Mutating a minibinder against an Acidobacteriota PilZ domain-containing protein

The starting design was a 90-residue helical minibinder directed at a PilZ domain-containing protein from Acidobacteriota.

Target: MSERKIRAYVDIPTHLGPDVTMNQTITNISLSGCLVITGTQLNVGSTLSLSIPVSGGKLLRLKGRVVREHRQDGYGIGFEEMPDKDRRELALLIAETDERELT

Starting design: MSMAERIIRDLEEDIRALKTGNFEALLPPPDPDDEEDPDESPAERRRRALYAARYRGKALKRLAEQLGVISPEIQALLDEKFRALREAAA

The two are predicted to dock like this:
């Protein structure tokens, strides 16, 4: 059974690799993916790396695939399989954001 | 299409949705693995739509600043969008 995906609305700058010169913003994120706004033209089906800041000054590095375009400037990214450690860190990020949203 | 034109179109799309009360148009498309929340009320869905539009506007402002394409037109659209968001949230 698919686990319900909790989606957090965020304002997170990120770097999409391997091209780290581009500035992108994640505007929402879940355990399965995120939406990014970028000036870079991405190709649906291509893979990339994301560096996401998390608690403790750490960067969470994820692999993803562009699954759709959104508007003139956005893309949906589906995350690929990740180590349990990384999935746990992502879940903590989402839970912290969801708790703040309740207030 | 230039990046400035793309930003303008995105802002205009959300402003139009806000002014006409078409809040559904503010929601991002679902991810392939997303499921609808059967317990989400219409009010919760509207709030989610407003959050999506708000965070999109912040991201577009950052993008325009970083690319050096802020213009009086883009600034005016940003101001109008955030004003419309405040009014819709009231």
């Amino acid at each position: 059974m698919s686990e319900r995906k909790i989606r957090a609305y965020v304002d997170i700058p990120t770097h999409l690799g391997p091209d780290v010169t581009m500035n992108q913003t994640i505007t929402n994120i879940s355990l399965s993916g995120c939406l990014v706004i970028t000036g870079t033209q991405l190709n649906v089906g291509s893979t990339l790396s994301l560096s996401i800041p998390v608690s403790g000054g750490k960067l969470l590095r994820l692999k993803g695939r562009v699954v759709r375009e959104h508007r003139q400037d956005g893309y949906g990214i589906g995350f690929e399989e990740m180590p349990d450690k990384d999935r746990r860190e992502l879940a903590l990020l989402i839970a912290e954001t969801d708790e703040r949203e309740l207030t | 299409m230039s990046m400035a034109e793309r930003i303008i179109r995105d802002l205009e799309e959300d402003i139009r949705a806000l002014k006409t009360g078409n809040f559904e148009a503010l929601l991002p498309p679902p991810d392939p693995d997303d499921e609808e929340d059967p317990d989400e009320s219409p009010a919760e869905r509207r709030r989610r739509a407003l959050y999506a539009a708000r965070y999109r506007g912040k991201a577009l402002k950052r993008l325009a600043e970083q690319l050096g394409v802020i213009s009086p037109e883009i600034q005016a659209l940003l101001d109008e969008k955030f004003r419309a968001l405040r009014e819709a949230a009231a």

Binder helix 1 lay against the target's R71–D73 loop, with D10, E13 and D14 forming salt bridges to target R71. An acidic binder loop reached target R4, R7 and R68, while helix 2 ran across target Y9, D11, T25, I37 and G39.

Every structure and binding effect here is a computed prediction, not a measurement. Each trial mutated the best design so far, called the reference, and was compared with it.

Trial 1. A quick pass on M3L/Q66N predicted better binding. Binder positions 3 and 66 had packed against target G39 and N23, respectively, and now only grazed them. Binder R6 gained a salt bridge to target D73, while binder D10 lost its bridge to target R71. The rearrangement may explain the gain, and both mutations entered the reference.

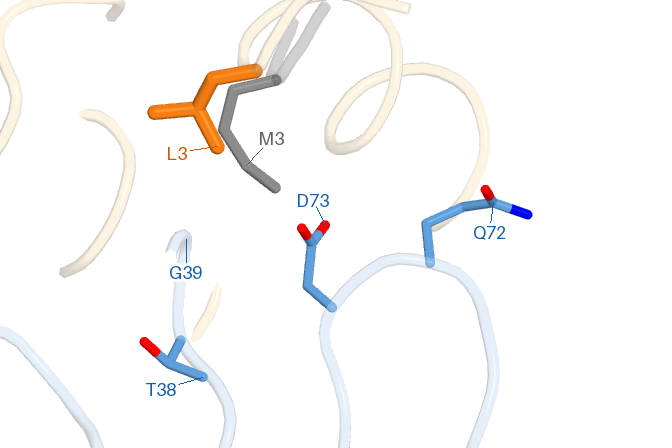
M3L near target G39 and D73, with the old side chain gray, the new one orange and target residues blue. Here and below, any dashes link polar atoms that lie close in one sampled model; a bond that most other predictions lack is treated as absent in the text.

Trial 2. Per the run, D10S/D34E/D37R/Y55M appeared to compromise predicted binding. Binder S10 hydrogen-bonded to target R71 and D73, but binder R6 lost its D73 bridge, and M55 lacked the tyrosine's contact with target T27. Binder E34 still paired with target R7, while R37 put positive charge near it. No single cause stood out.

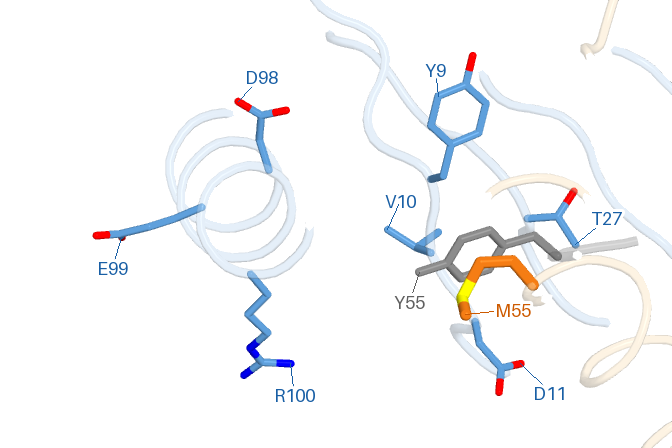
Y55M beside target Y9, V10, D11 and T27.

Trial 3. The likely effect of E13N/E36D/A52R/L63F was much weaker predicted binding. No reliable pose emerged. Binder A52 had sat against target Y9, and L63 against target T38 and G39, so larger side chains may have crowded both spots.

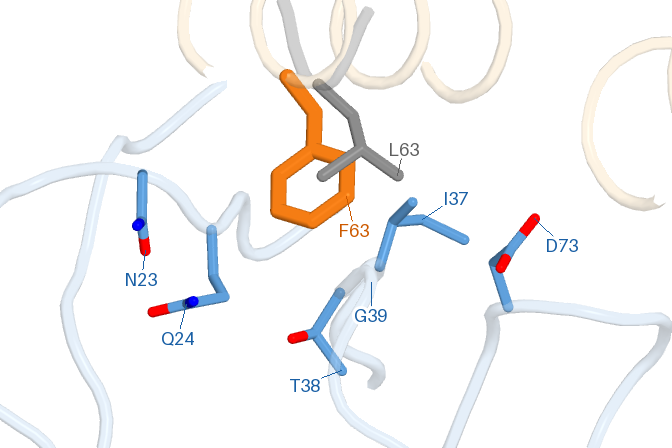
L63F laid onto the earlier design's pose, near target I37, T38 and G39.

Trial 4. For D31G/D34E, the prediction was a roughly neutral change. Glycine removed the binder loop's salt bridges from position 31 to target R7 and R68, while E34 kept its own to R7. The lost bridges seemed dispensable, as exposed ion pairs often are. The reference stayed.

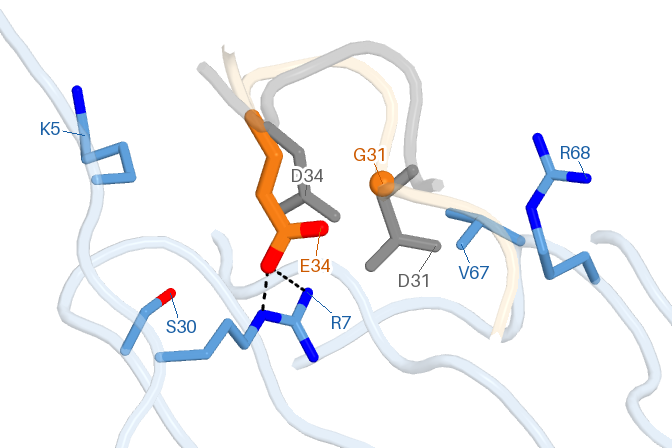
D31G/D34E near target R7 and R68.

Trial 5. E13F/D31G/Y51L/Y55M was predicted to stabilize the complex. Binder F13 traded a salt bridge for packing on target R71, a partner that suits aromatic rings, and binder D10 regained its bridge there. In helix 2, L51 kept target Y9, E99 and L102, while M55 covered target Y9, V10 and T27. Nonpolar packing may have helped, though no mutation was isolated. All four joined the reference.

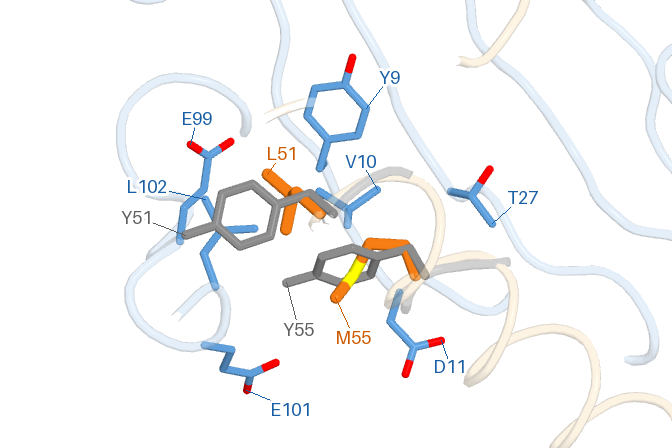
Y51L/Y55M beside target Y9, V10, T27 and L102.

Trial 6. Per the model, D10R/A25E/P32A/R62N probably lowered affinity sharply. The binder's placement became uncertain. D10R replaced a partner of target R71 with a like charge, and asparagine lacked the charge and reach that binder R62 had used at target D11, P13 and T25.

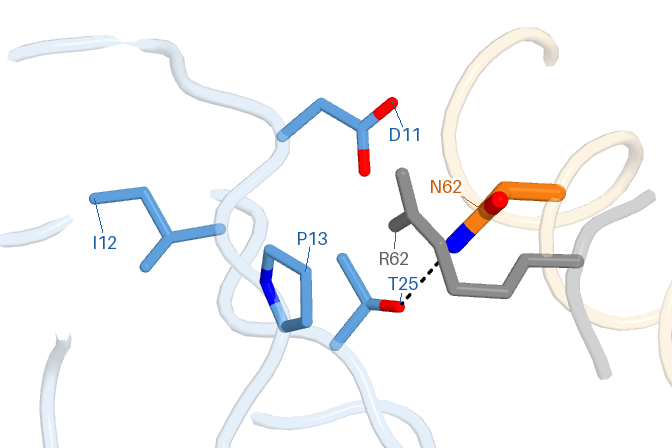
R62N near target D11, P13 and T25.

Trial 7. A first look at M1Q/D10I/D34E/L51D suggested a heavy loss in predicted binding. No dependable complex was found. Binder I10 could not form a salt bridge with target R71, and D51 put an acid where leucine had met target Y9, L102 and acidic E99. Either seemed likelier to blame than the previously tolerated D34E.

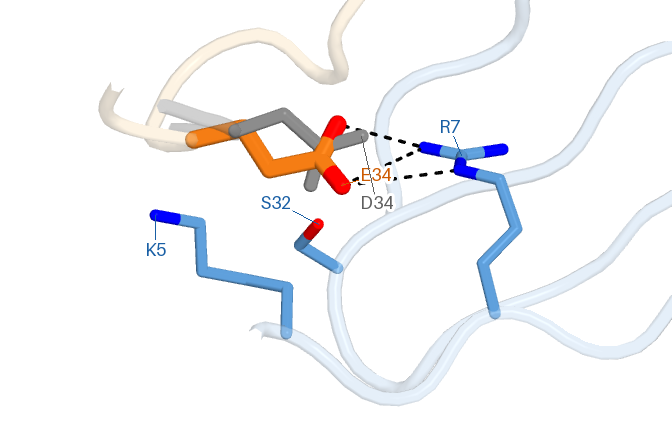
D34E near target K5, R7 and S32.

Trial 8. In the run, I8A/D33G appeared neutral for predicted binding. Binder position 8 in helix 1 had no lasting target contact either way, and loop residue D33 had only brushed target S32, so little was lost. Neither mutation was kept.

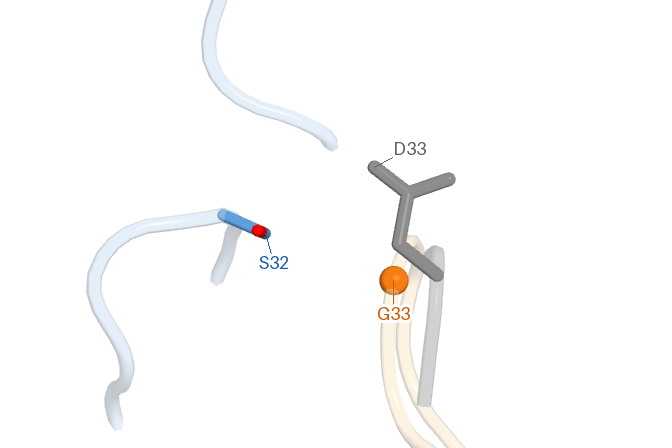
D33G near target S32.

Trial 9. With L51F/A52L/L60W/L63Q, binding was expected to get far weaker. The model could not settle on a pose. Three binder side chains grew along helix 2, facing target Y9 and I37, and a polar amide replaced the leucine on target T38 and G39. Crowding was a plausible cause.

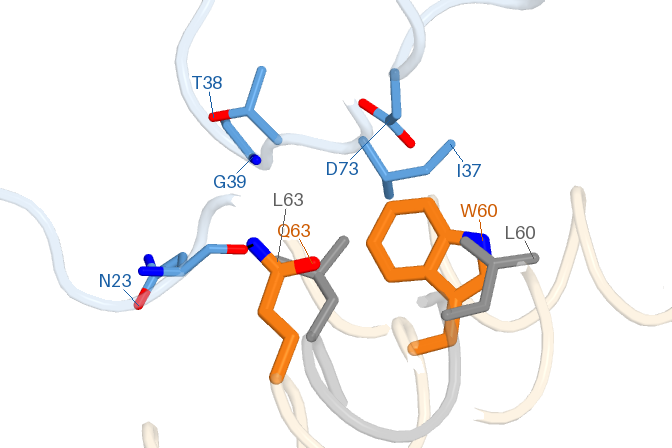
L60W/L63Q near target I37, T38, G39 and D73.

Trial 10. R9A/D34E/L51Y/P72A came out as a large predicted setback. Binder Y51 kept target Y9 but exchanged E99 and L102 for E101, and binder M55 lost target T27. The other mutated sites changed little. Leucine may have fitted better, but earlier references also carried Y51, so the contacts hardly explained so large a drop.

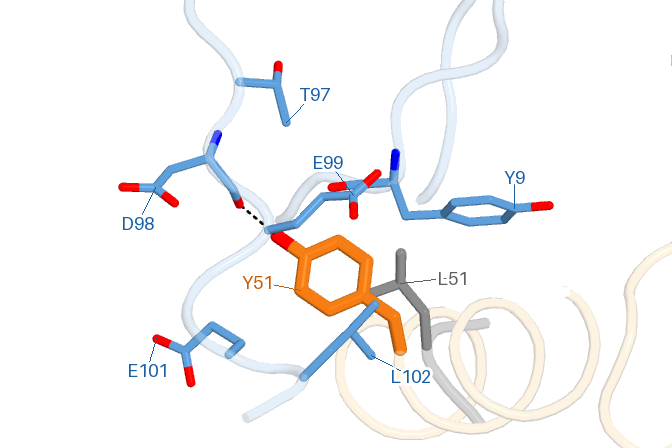
L51Y among target Y9, E99, E101 and L102.

Trial 11. P29S/G31Y/M55T/K58H strongly destabilized the modelled complex. Binder S29 and Y31 made new hydrogen bonds, to target R7 and N28 among others. However, binder T55 lost target V10 and T27, and H58 lost lysine's bridge to target D11. The added loop contacts apparently could not offset poorer helix 2 packing or the loss of a stiffening proline.

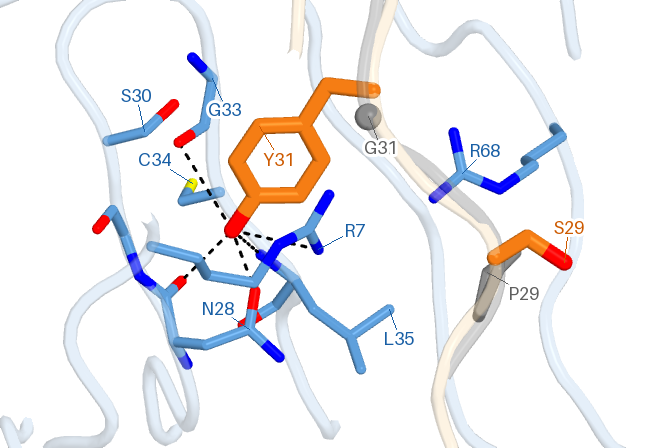
P29S/G31Y near target R7, N28, L35 and R68.

Trial 12. By the model, L3I/R48N/R56K/L63W probably cut affinity severely. Binder N48 still met target Y9, K56 and W63 reached target I37, and I3 lost touch. Meanwhile, binder L51, M55 and K58 lost packing on target E99, T27 and D11, respectively. The bulky tryptophan may have shifted helix 2.

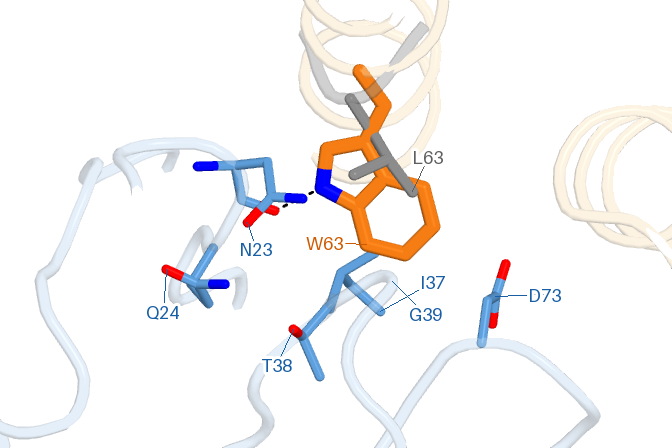
W63 from the L63W mutation, beside target I37, T38 and G39.

Trial 13. On a quick pass, R46K/R54L seemed neutral for predicted binding. Binder position 46 stayed clear of the target, while L54 packed on target L102, which arginine had only skimmed. Binder K58 lost its bridge to target D11, perhaps cancelling that gain. The reference was retained.

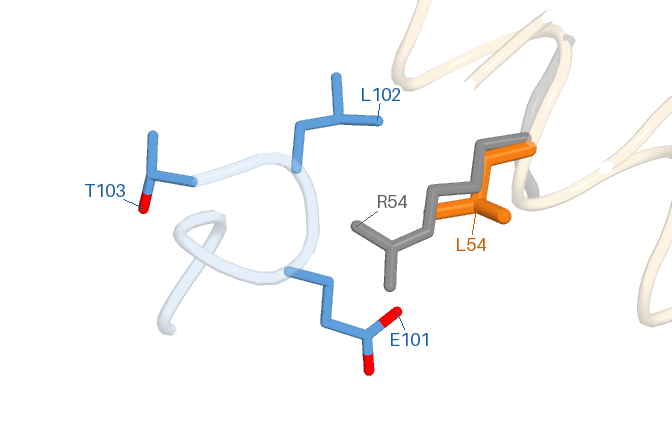
R54L near target E101, L102 and T103.

Trial 14. Per the run, D33N/R56H/K58I/L63F appeared to compromise predicted binding badly. No trustworthy pose remained. The mutations removed binder R56 from beside target R71, took away K58's charge at target D11 and enlarged position 63. That bridge had already been lost without a net penalty, so it was unlikely to be the whole explanation.

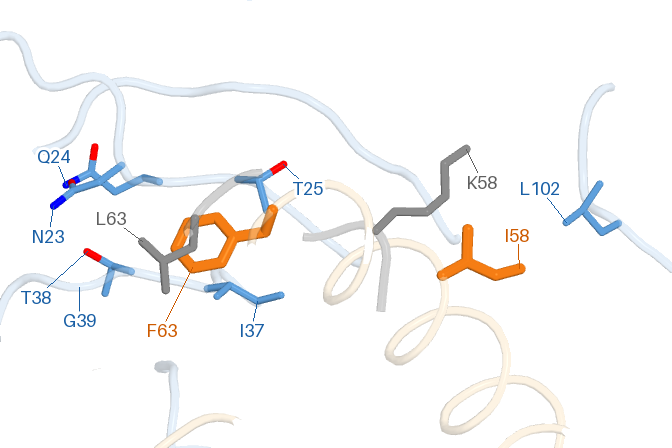
K58I/L63F near target T25, I37, T38 and G39.

Trial 15. The computed effect of L51W/R54N/R62H/A89I was far weaker binding. Binder W51 moved off target E99 and L102, much as tyrosine had, and the shorter H62 gave up arginine's bridge to target D11 and hydrogen bond to target T25. Both were plausible causes, as N54 and I89 sat off the interface.

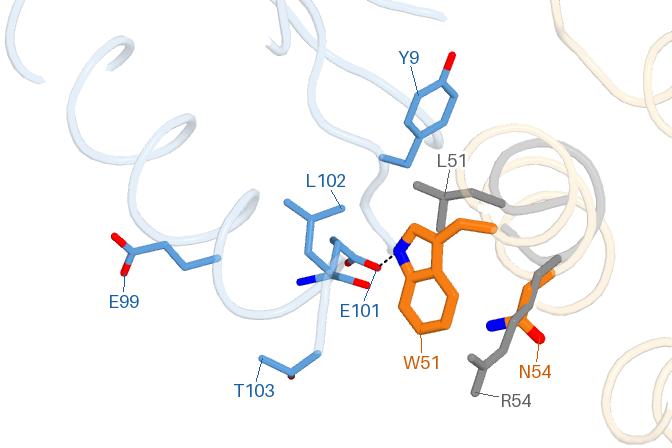
L51W/R54N near target Y9, E101 and L102.

Trial 16. The prediction for L3F/R48K/R62Q/L63Y was a major setback. The binder found no convincing position. Its Q62 could not replace arginine's charge at target D11, and aromatic rings at positions 3 and 63 may have been too large beside target G39.

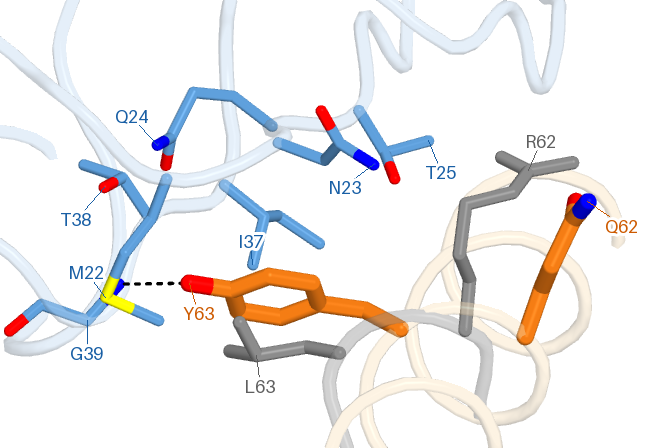
R62Q/L63Y near target N23, T25, T38 and G39.

Trial 17. L51F/A52R/A59V/L63V was predicted to destabilize the complex greatly. The pose was left unresolved. Binder A52 and A59 had fitted against target Y9 and T25/I37, respectively, perhaps with little room to grow. Valine also shortened position 63 and suits helices less well than leucine or alanine.

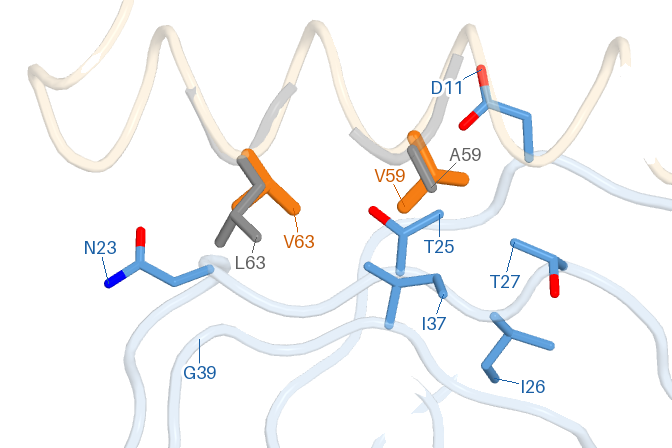
A59V/L63V laid onto the earlier design's pose, near target T25, I37 and G39.

The best design overall came from trial 5 and carried M3L/E13F/D31G/Y51L/Y55M/Q66N. It was predicted to bind better than the start, with a confidently modelled interface.

Final design: MSLAERIIRDLEFDIRALKTGNFEALLPPPGPDDEEDPDESPAERRRRALLAARMRGKALKRLAENLGVISPEIQALLDEKFRALREAAA

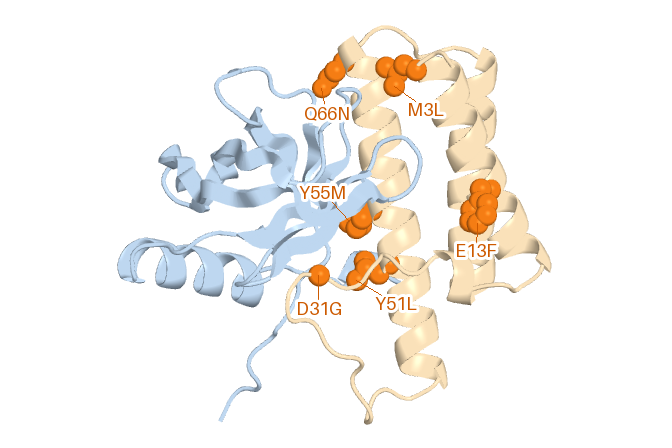
The final complex, with the target pale blue, the binder pale orange and side chains that differ from the start as orange spheres.

Because mutations came in groups, preferences at single positions remain inferences. On binder helix 2, the predictions favored flexible nonpolar L51 and M55 around target Y9, small A52 and A59, and L63 against target T38 and G39. They also favored the long, positive R62 at target D11. On helix 1, they favored acidic D10 and D14 with aromatic F13 around target R71, and R6 opposite target D73. In the binder loop, either acid served at position 34 against target R7, and position 31 needed no charge.

The predictions argued against enlarging binder positions 51, 52 or 59, and against replacing D10, R62 or L63. Every trial that changed L63 fared far worse, whether the replacement was larger, smaller or polar. Extra contacts at the edges were no substitute for keeping helix 2 seated.